The target is the SUKH-3 immunity protein of a toxin-antitoxin system from Microbacterium keratanolyticum.

Target sequence: MKPGSASDVSRVVERLRSAGWQHAPAPAPDANLPARLEGALPDAIAWVSSFGLLSNAAETTWFLSRDDYARADADGFAWDEFEVLSRDAADDPESLAAVAAFWRSHLPILQSVDGAYVYLAVRSDGAVVCGEEPEFEETTVVADSIGHLLDRIIAEPVVPGDIIDRLFFRSAV

Starting nanobody, numbered sequentially along the chain: QVQLVESGGGLVQAEGSLRLSCLVSGDVSLDVYMGWYRQAPGKQREFVARINGYDVTYYADSVRGRFTISKDNSKKTLYLQMGSLQPEDTAVYYCRLDLRRGYWGQGTQVTVSS

A model of the two together, with the target as the first chain:
């Protein structure tokens, strides 16, 4: 089954709702693609466009939706918050250039503030990686594609303590 | 329903001290980042300090060594202890709770006279 199909989205939503997540359907399509999504992989664009809200109940872990990439800041947690934090921590031109290069090739698709800052991003080769503070750019591959990530979310039983369990199925206490 | 209310601001002489408090109301976990930001007249709001769900703290360079962030989960209160205050610390201080929807308090004024 191709990544980002309606069947895959429905299965993930059902799985996450059974774990207490909130979901809202995608809004009517806007012709304008947010600038950050220009040139992103088609399956990444399809995924972020397939819902309007996908967040745990406590709002401490959430997937980014298409409209989130259009917002500069405002009242919410910014889609590029961890890139900004990493740039602010860099103290020389080489570090700044390395941060810029990393985030050009990594599209964040999930953010978590539960305990500490954690994210998932789609790398330019399609792999999904996990990064976390304090060294955001030191990542671990968690899936070889968005489709593989969705399969991992759906899969049972959850492996206790792995990143899928930590992000999606541990209750906020 | 989640509300943040700052208190403890006021007028203080240079080299003085103040302690700010931020009371969090509502049914929300405090095992997330909470922080203090400030905005001086005519300037953009800037980061001051933050503390995460594991009590790890971070400070802006301009306040490191002078300010201390802490929290008391049983009282649902975030604190900022400010020492060695200087006129450039004059600002409205805001607390923030990091969730998908960011929550801000209304702010408390700190004025440091020379």
């Amino acid at each position: 089954m191709k990544p980002g199909s309606a069947s895959d989205v429905s299965r993930v939503v059902e799985r996450l709702r059974s774990a207490g997540w909130q979901h809202a359907p995608a809004p009517a399509p806007d012709a304008n693609l947010p600038a950050r999504l220009e040139g992103a992989l088609p399956d990444a664009i399809a995924w972020v466009s397939s819902f309007g809200l996908l967040s745990n109940a406590a709002e401490t872990t959430w997937f980014l939706s298409r409209d989130d990439y259009a917002r500069a800041d405002a009242d919410g947690f910014a889609w590029d918050e961890f890139e900004v934090l990493s740039r602010d921590a860099a103290d020389d031109p080489e570090s700044l250039a390395a941060v810029a290069a990393f985030w050009r090739s990594h599209l964040p698709i999930l953010q978590s503030v539960d305990g500490a800052y954690v994210y998932l991003a789609v790398r330019s080769d399609g792999a999904v990686v996990c990064g976390e503070e304090p060294e955001f750019e030191e990542t671990t591959v968690v899936a070889d594609s968005i489709g593989h990530l969705l399969d991992r979310i759906i899969a049972e039983p959850v492996v206790p303590g792995d990143i899928i369990d930590r992000l999606f199925f541990r209750s906020a206490v | 329903q989640v509300q943040l209310v700052e208190s403890g601001g006021g007028l203080v002489q240079a080299e003085g001290s103040l302690r700010l408090s931020c009371l969090v109301s509502g049914d929300v976990s405090l095992d997330v980042y909470m922080g203090w930001y400030r905005q001086a007249p005519g300037k953009q709001r800037e980061f001051v300090a933050r503390i995460n769900g594991y009590d790890v703290t971070y400070y802006a360079d301009s306040v490191r060594g002078r300010f201390t962030i802490s929290k008391d989960n049983s009282k649902k209160t975030l604190y900022l202890q400010m020492g060695s205050l200087q006129p450039e610390d004059t600002a409205v201080y805001y607390c923030r709770l990091d969730l998908r929807r960011g929550y801000w308090g209304q702010g408390t004024q700190v004025t440091v006279s020379s």

All structures and binding outcomes here are computed predictions, not measurements.

## Trial 1: Y33K

In the binder's CDR1, Tyr33 lay against target Tyr117 and Glu133 and hydrogen-bonded to the latter. With Y33K, the binder was expected to bind less tightly, so the starting design remained the reference. Lysine formed a salt bridge with target Glu81, but the ring's contacts disappeared, as did binder Asp98's hydrogen bond to Tyr117. The charge pair probably could not repay the lost packing.

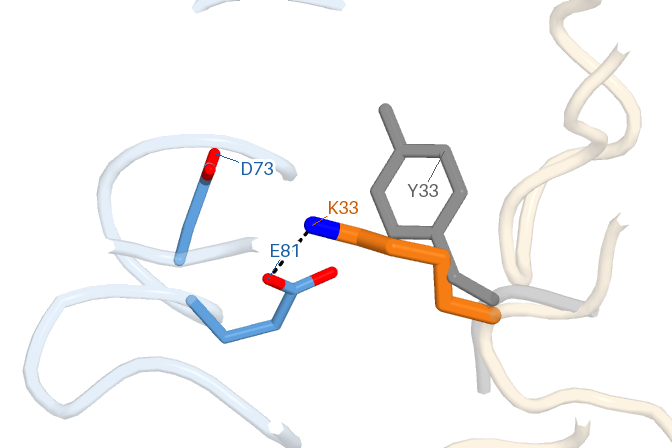
Y33K near target Asp73 and Glu81, with the old side chain gray, the new one orange and target residues blue. In every panel, a dashed line is a polar contact in that particular model; the description keeps to bonds found in a majority of the models.

## Trial 2: D98A and R100K

In CDR3, Asp98 touched target Phe77 and hydrogen-bonded to Tyr117, while Arg100 rested on target Leu53, Glu59 and Trp62. Against the reference, D98A with R100K likely tied on predicted binding and was not kept. Alanine retained only the Phe77 contact. Lysine still reached Leu53 and Trp62, adding a salt bridge to target Asp68 and a backbone hydrogen bond to Phe77. Either both replacements were tolerated or their effects cancelled.

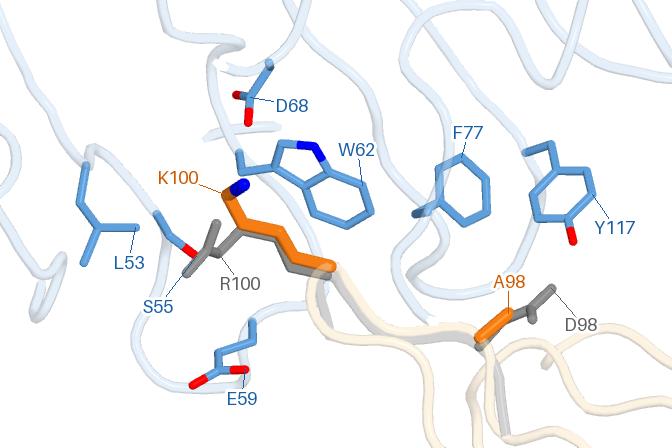
D98A and R100K among target Leu53, Glu59, Trp62, Asp68, Phe77 and Tyr117.

## Trial 3: R50E

Arg50 in CDR2 only grazed target Leu85 and Tyr117. R50E was predicted to bind more loosely than the reference and was dropped. Glutamate found no stable partner, and binder Asp98 lost its hydrogen bond to Tyr117. A negative charge probably suited this acidic surface poorly.

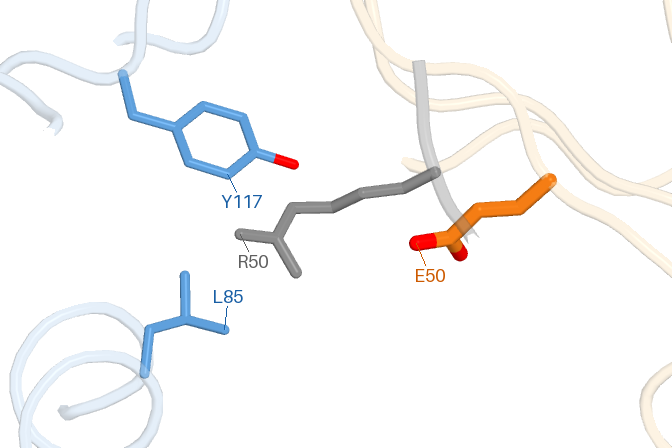
R50E beside target Leu85 and Tyr117.

## Trial 4: D98S

This trial replaced only Asp98, the binder residue touching target Phe77 and Tyr117. D98S brought no appreciable change in modelled binding, and the reference stood. Serine stayed against Phe77 without bonding to Tyr117, while binder Tyr58 gained a hydrogen bond to target Glu133. The aspartate's bond appeared dispensable.

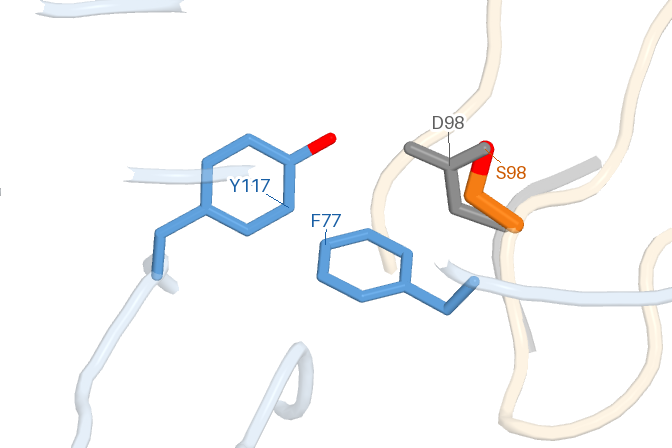
D98S beside target Phe77 and Tyr117.

## Trial 5: G102N

Gly102 in CDR3 made only glancing contact with the target loop of Asp75, Gly76 and Phe77. With G102N, the binder was expected to bind far more tightly, and this became the reference. Asparagine settled against Phe77, and its backbone hydrogen-bonded to that of Asp75. CDR2 also gained packing on target Gly115, Tyr117 and Glu133. Replacing flexible glycine may have steadied the loop while adding surface against the aromatic ring.

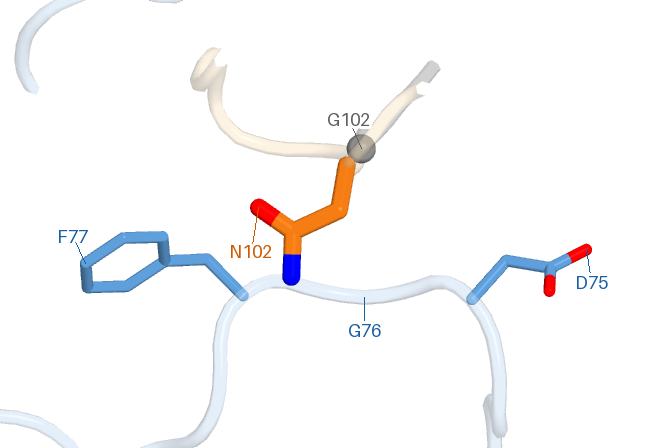
G102N at target Asp75, Gly76 and Phe77.

## Trial 6: Y33M and D98V

Binder Tyr33 now contacted target Ala116, Tyr117 and Glu133, and Asp98 contacted target Phe77, Val113 and Tyr117. Y33M with D98V likely matched the reference in predicted binding and was set aside. Methionine held on to Tyr117 and valine to Phe77, while both side-chain hydrogen bonds vanished. Nonpolar contact seemed an adequate substitute, at least in combination.

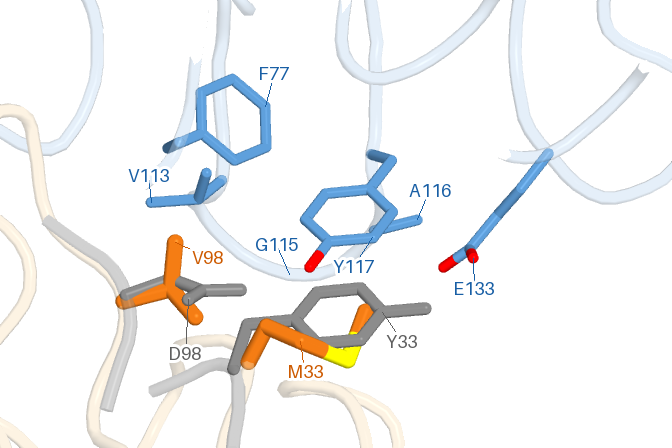
Y33M and D98V near target Phe77, Val113, Ala116, Tyr117 and Glu133.

## Trial 7: L99V

Leu99 in CDR3 lightly brushed target residues 58 to 60, Trp62, Phe77 and Val113. L99V was predicted to loosen binding and was not carried forward. Valine packed against Glu59, but binder Tyr33, Arg50 and Asn52 lost packing along target residues 115 to 117. The shorter, branched side chain may have shifted how the binder sat.

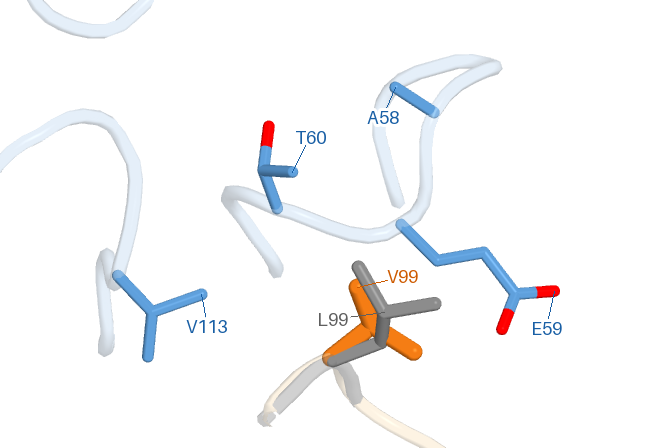
L99V near target Ala58, Glu59, Thr60 and Val113.

## Trial 8: Y58F

Tyr58 in CDR2 lay on target Glu133 and Pro134. Y58F was a large step back in computed binding, leaving the reference unchanged. Phenylalanine kept Glu133 but lost Pro134, and binder Asn52 came away from target Gly115. The hydroxyl evidently mattered, although these contacts did not fully explain so large an effect.

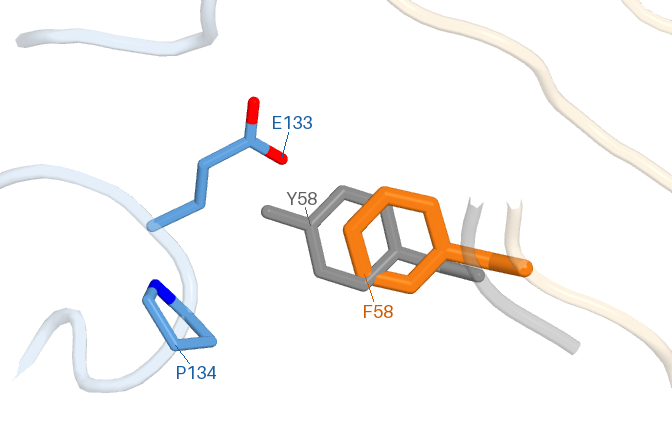
Y58F beside target Glu133 and Pro134.

## Trial 9: R50Y and R96I

Binder Arg50 by now touched target Tyr117 and formed a salt bridge with Glu133, while Arg96 in CDR3 paired with target Glu81. With R50Y and R96I, the binder was expected to bind far less tightly, and neither was kept. Neither new side chain held a lasting contact, and nearby CDR1 and CDR2 packing thinned. Losing the charge pairs was the likely cause, though their separate costs were unknown.

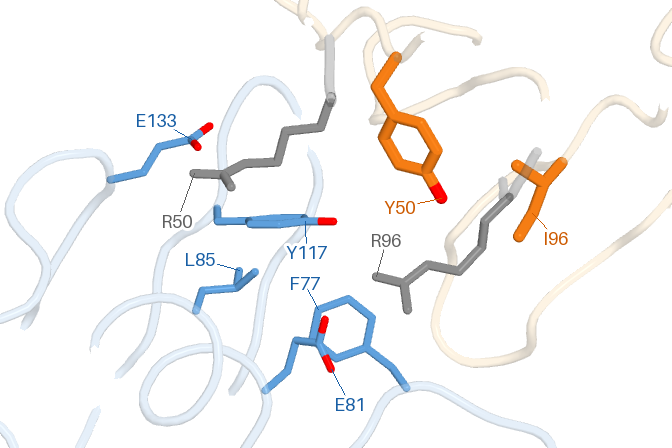
R50Y and R96I near target Glu81, Tyr117 and Glu133.

## Trial 10: N102M

Binder Asn102 bonded through its backbone to target Asp75 and leaned on Phe77. N102M likely beat the reference on predicted binding and took its place. Methionine made the same contacts, so no new partner explained the gain. Its flexible, nonpolar side chain may have suited the phenyl ring better than an amide.

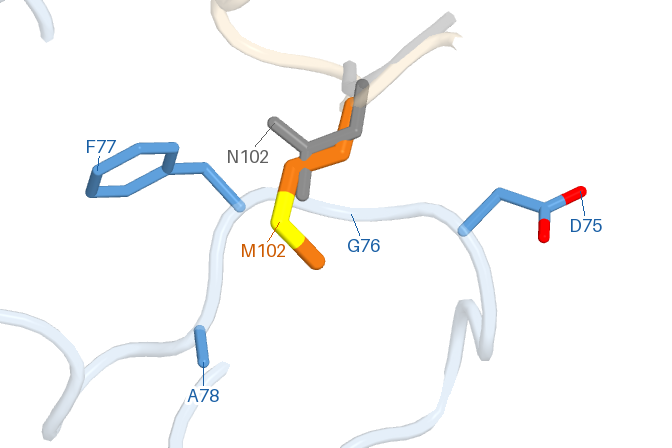
N102M beside target Asp75, Gly76, Phe77 and Ala78.

## Trial 11: M102R

Binder Met102 held that same backbone bond and Phe77 contact with the target. M102R was predicted to bind more loosely, so methionine stayed. Arginine kept the bond and reached target Glu81, but left Phe77. Binder Arg50 and Arg101 also lost their salt bridges to target Glu133 and Asp75. Covering the ring seemed worth more here than an extra charge.

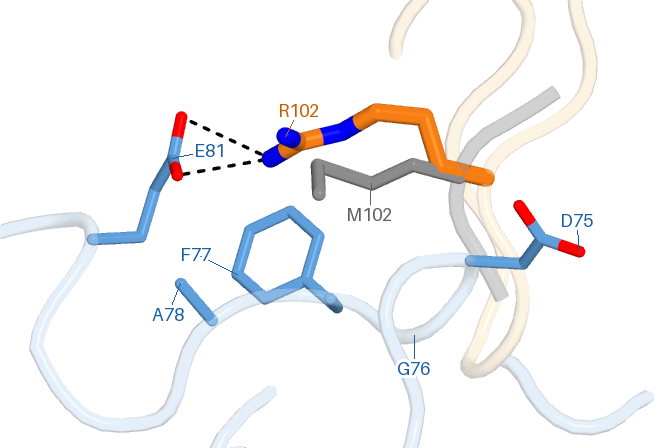
M102R near target Asp75, Phe77 and Glu81.

## Trial 12: Y58L

Binder Tyr58 still rested on target Glu133 and Pro134. Y58L fell far below the reference in modelled binding and was discarded. Leucine made no persistent contact, and binder Arg50 lost its salt bridge to Glu133. Together with Y58F, this suggested that nonpolar bulk could not stand in for the whole tyrosine.

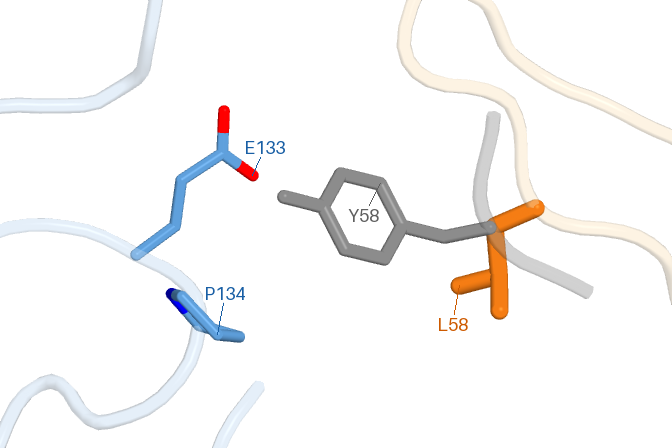
Y58L beside target Glu133 and Pro134.

## Trial 13: R100S

Binder Arg100 lay across target Leu53, Glu59 and Trp62, with a salt bridge to Glu59 and backbone hydrogen bonds to Glu59 and Phe77. With R100S, the binder was expected to bind much less tightly, and arginine stayed. Serine still touched Glu59 and Trp62 but gave up Leu53, the salt bridge and the Phe77 bond. It probably lacked both the reach and the charge for this site.

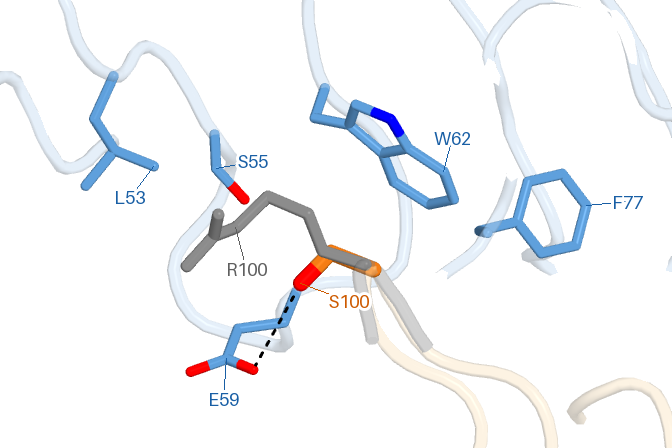
R100S among target Leu53, Glu59, Trp62 and Phe77.

## Trial 14: R100N

Binder Arg100, spanning target Leu53, Glu59, Trp62 and Phe77, was next replaced by asparagine. R100N likely lost heavily to the reference on predicted binding and was dropped. Asparagine kept and lost the same contacts as serine, while little changed elsewhere. That pointed to the missing long, positive side chain as the cause.

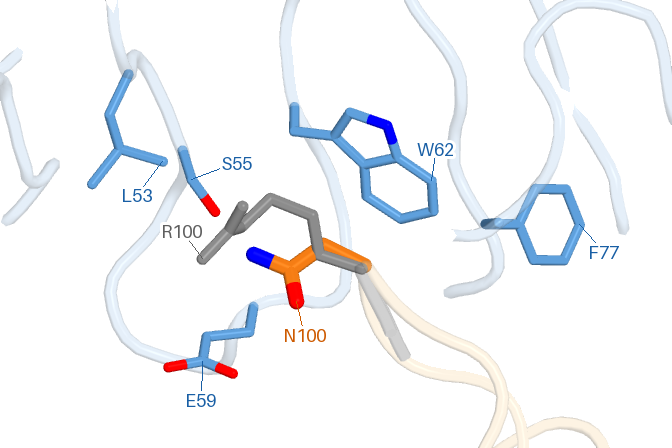
R100N among target Leu53, Glu59, Trp62 and Phe77.

## Trial 15: Y33W and Y54K

Binder Tyr33 contacted target Ala116, Tyr117 and Glu133, and Tyr54 in CDR2 covered target Gly115 and Ala116. Y33W with Y54K was predicted to bind far more loosely, and the reference stood. Tryptophan preserved the Glu133 hydrogen bond, but both new residues lost Ala116. Binder Asn52 also stopped packing on that loop, and Arg50 lost its salt bridge. A poorer fit over the loop was plausible, but neither replacement could be singled out.

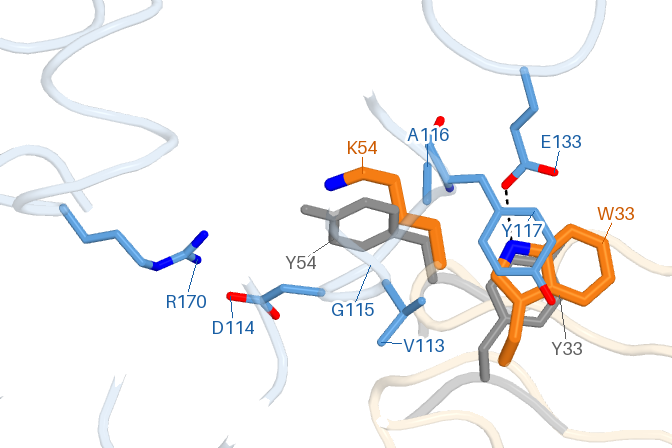
Y33W and Y54K near target Gly115, Ala116, Tyr117 and Glu133.

## Trial 16: Y33I and L99R

Binder Tyr33 bridged target Ala116, Tyr117 and Glu133, while Leu99 only skimmed the target around Ala58 to Thr60. Y33I with L99R improved computed binding and became the reference. Isoleucine gave up Glu133 but nestled against target Val113, Gly115, Ala116 and Tyr117. Arginine hydrogen-bonded to the Ala58 backbone and touched Thr60. Closer nonpolar packing, the new bond or both may have helped, despite binder Asp61 now lying near the like-charged target Asp91.

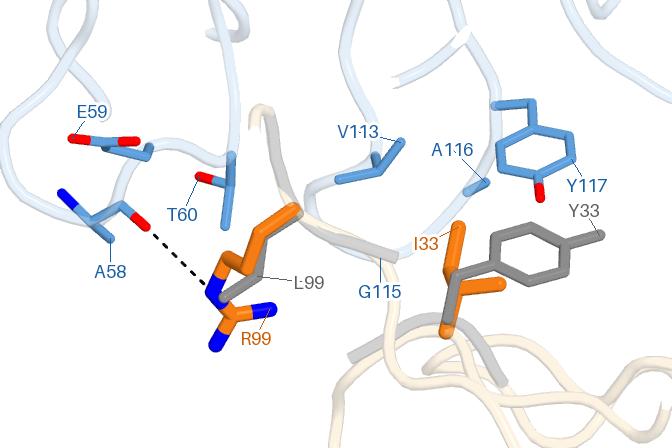
Y33I and L99R near target Ala58, Thr60, Val113, Gly115, Ala116 and Tyr117.

## Trial 17: R100K

Binder Arg100 still packed on target Leu53 and Trp62 and paired with Glu59. With R100K alone, the binder was expected to bind about as tightly, and arginine was retained. Lysine preserved the Leu53 and Trp62 packing and the backbone bonds, moving its salt bridge to target Asp68. Length and positive charge seemed to matter more than the particular acidic partner.

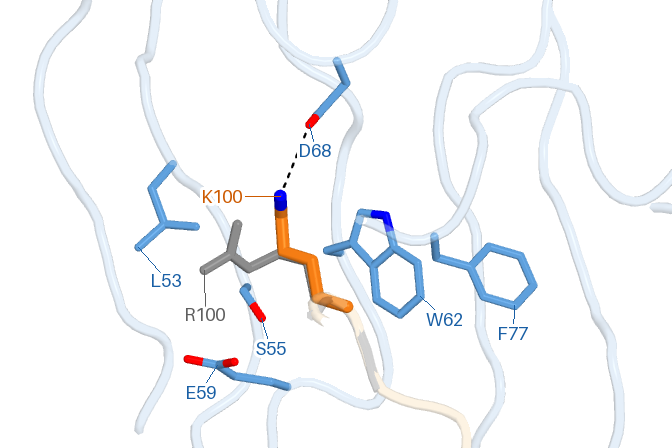
R100K among target Leu53, Glu59, Trp62, Asp68 and Phe77.

## Trial 18: Y54F

Binder Tyr54 lay over target Gly115 and Ala116. Y54F likely tied with the reference on predicted binding and was not adopted. Phenylalanine made the same contacts, suggesting that the hydroxyl contributed little here, unlike at position 58.

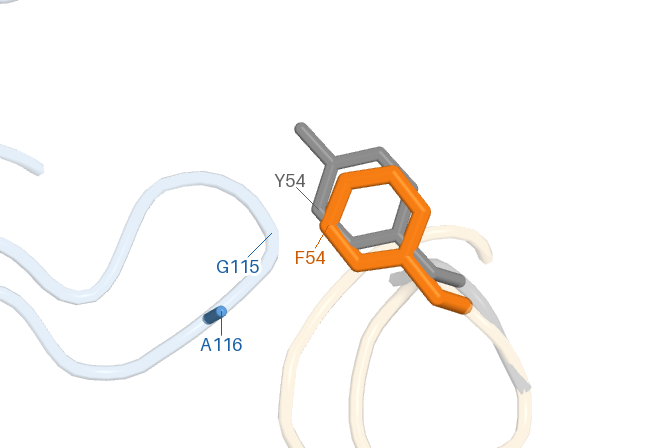
Y54F beside target Gly115 and Ala116.

## The final design and what the target favors

The best design came from trial 16 and carried Y33I, L99R and G102M relative to the start. It was predicted to bind far more tightly than the starting nanobody, with a confidently modelled interface.

Final sequence: QVQLVESGGGLVQAEGSLRLSCLVSGDVSLDVIMGWYRQAPGKQREFVARINGYDVTYYADSVRGRFTISKDNSKKTLYLQMGSLQPEDTAVYYCRLDRRRMYWGQGTQVTVSS

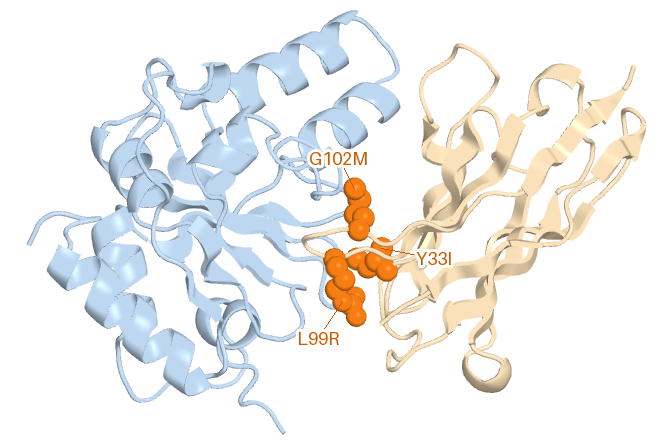
The final complex, with the target pale blue, the binder pale orange and side chains that differ from the start as orange spheres.

In CDR3, the predictions favored arginine or lysine at binder position 100, long enough to cross target Leu53 and Trp62 and reach an acidic partner. At 102 they favored an uncharged side chain against target Phe77, with methionine the best tried and the backbone bonded to Asp75. Position 98 was tolerant. Arginine at 99 and isoleucine at 33 were favored as a pair, the isoleucine packing on the target loop from Val113 to Tyr117.

In CDR2, the predictions favored tyrosine specifically at 58, against target Glu133 and Pro134, while either tyrosine or phenylalanine served at 54. Arg50 paired with target Glu133 and Arg96 with Glu81, although Arg96 was never replaced alone.

The predictions argued against short neutral residues at 100, glutamate at 50, valine at 99, phenylalanine or leucine at 58, and Y33W combined with Y54K. Although the target surface was acidic, positive charge did not help everywhere: lysine at 33 and arginine at 102 each reached Glu81 at the expense of packing on an aromatic ring, and each weakened predicted binding.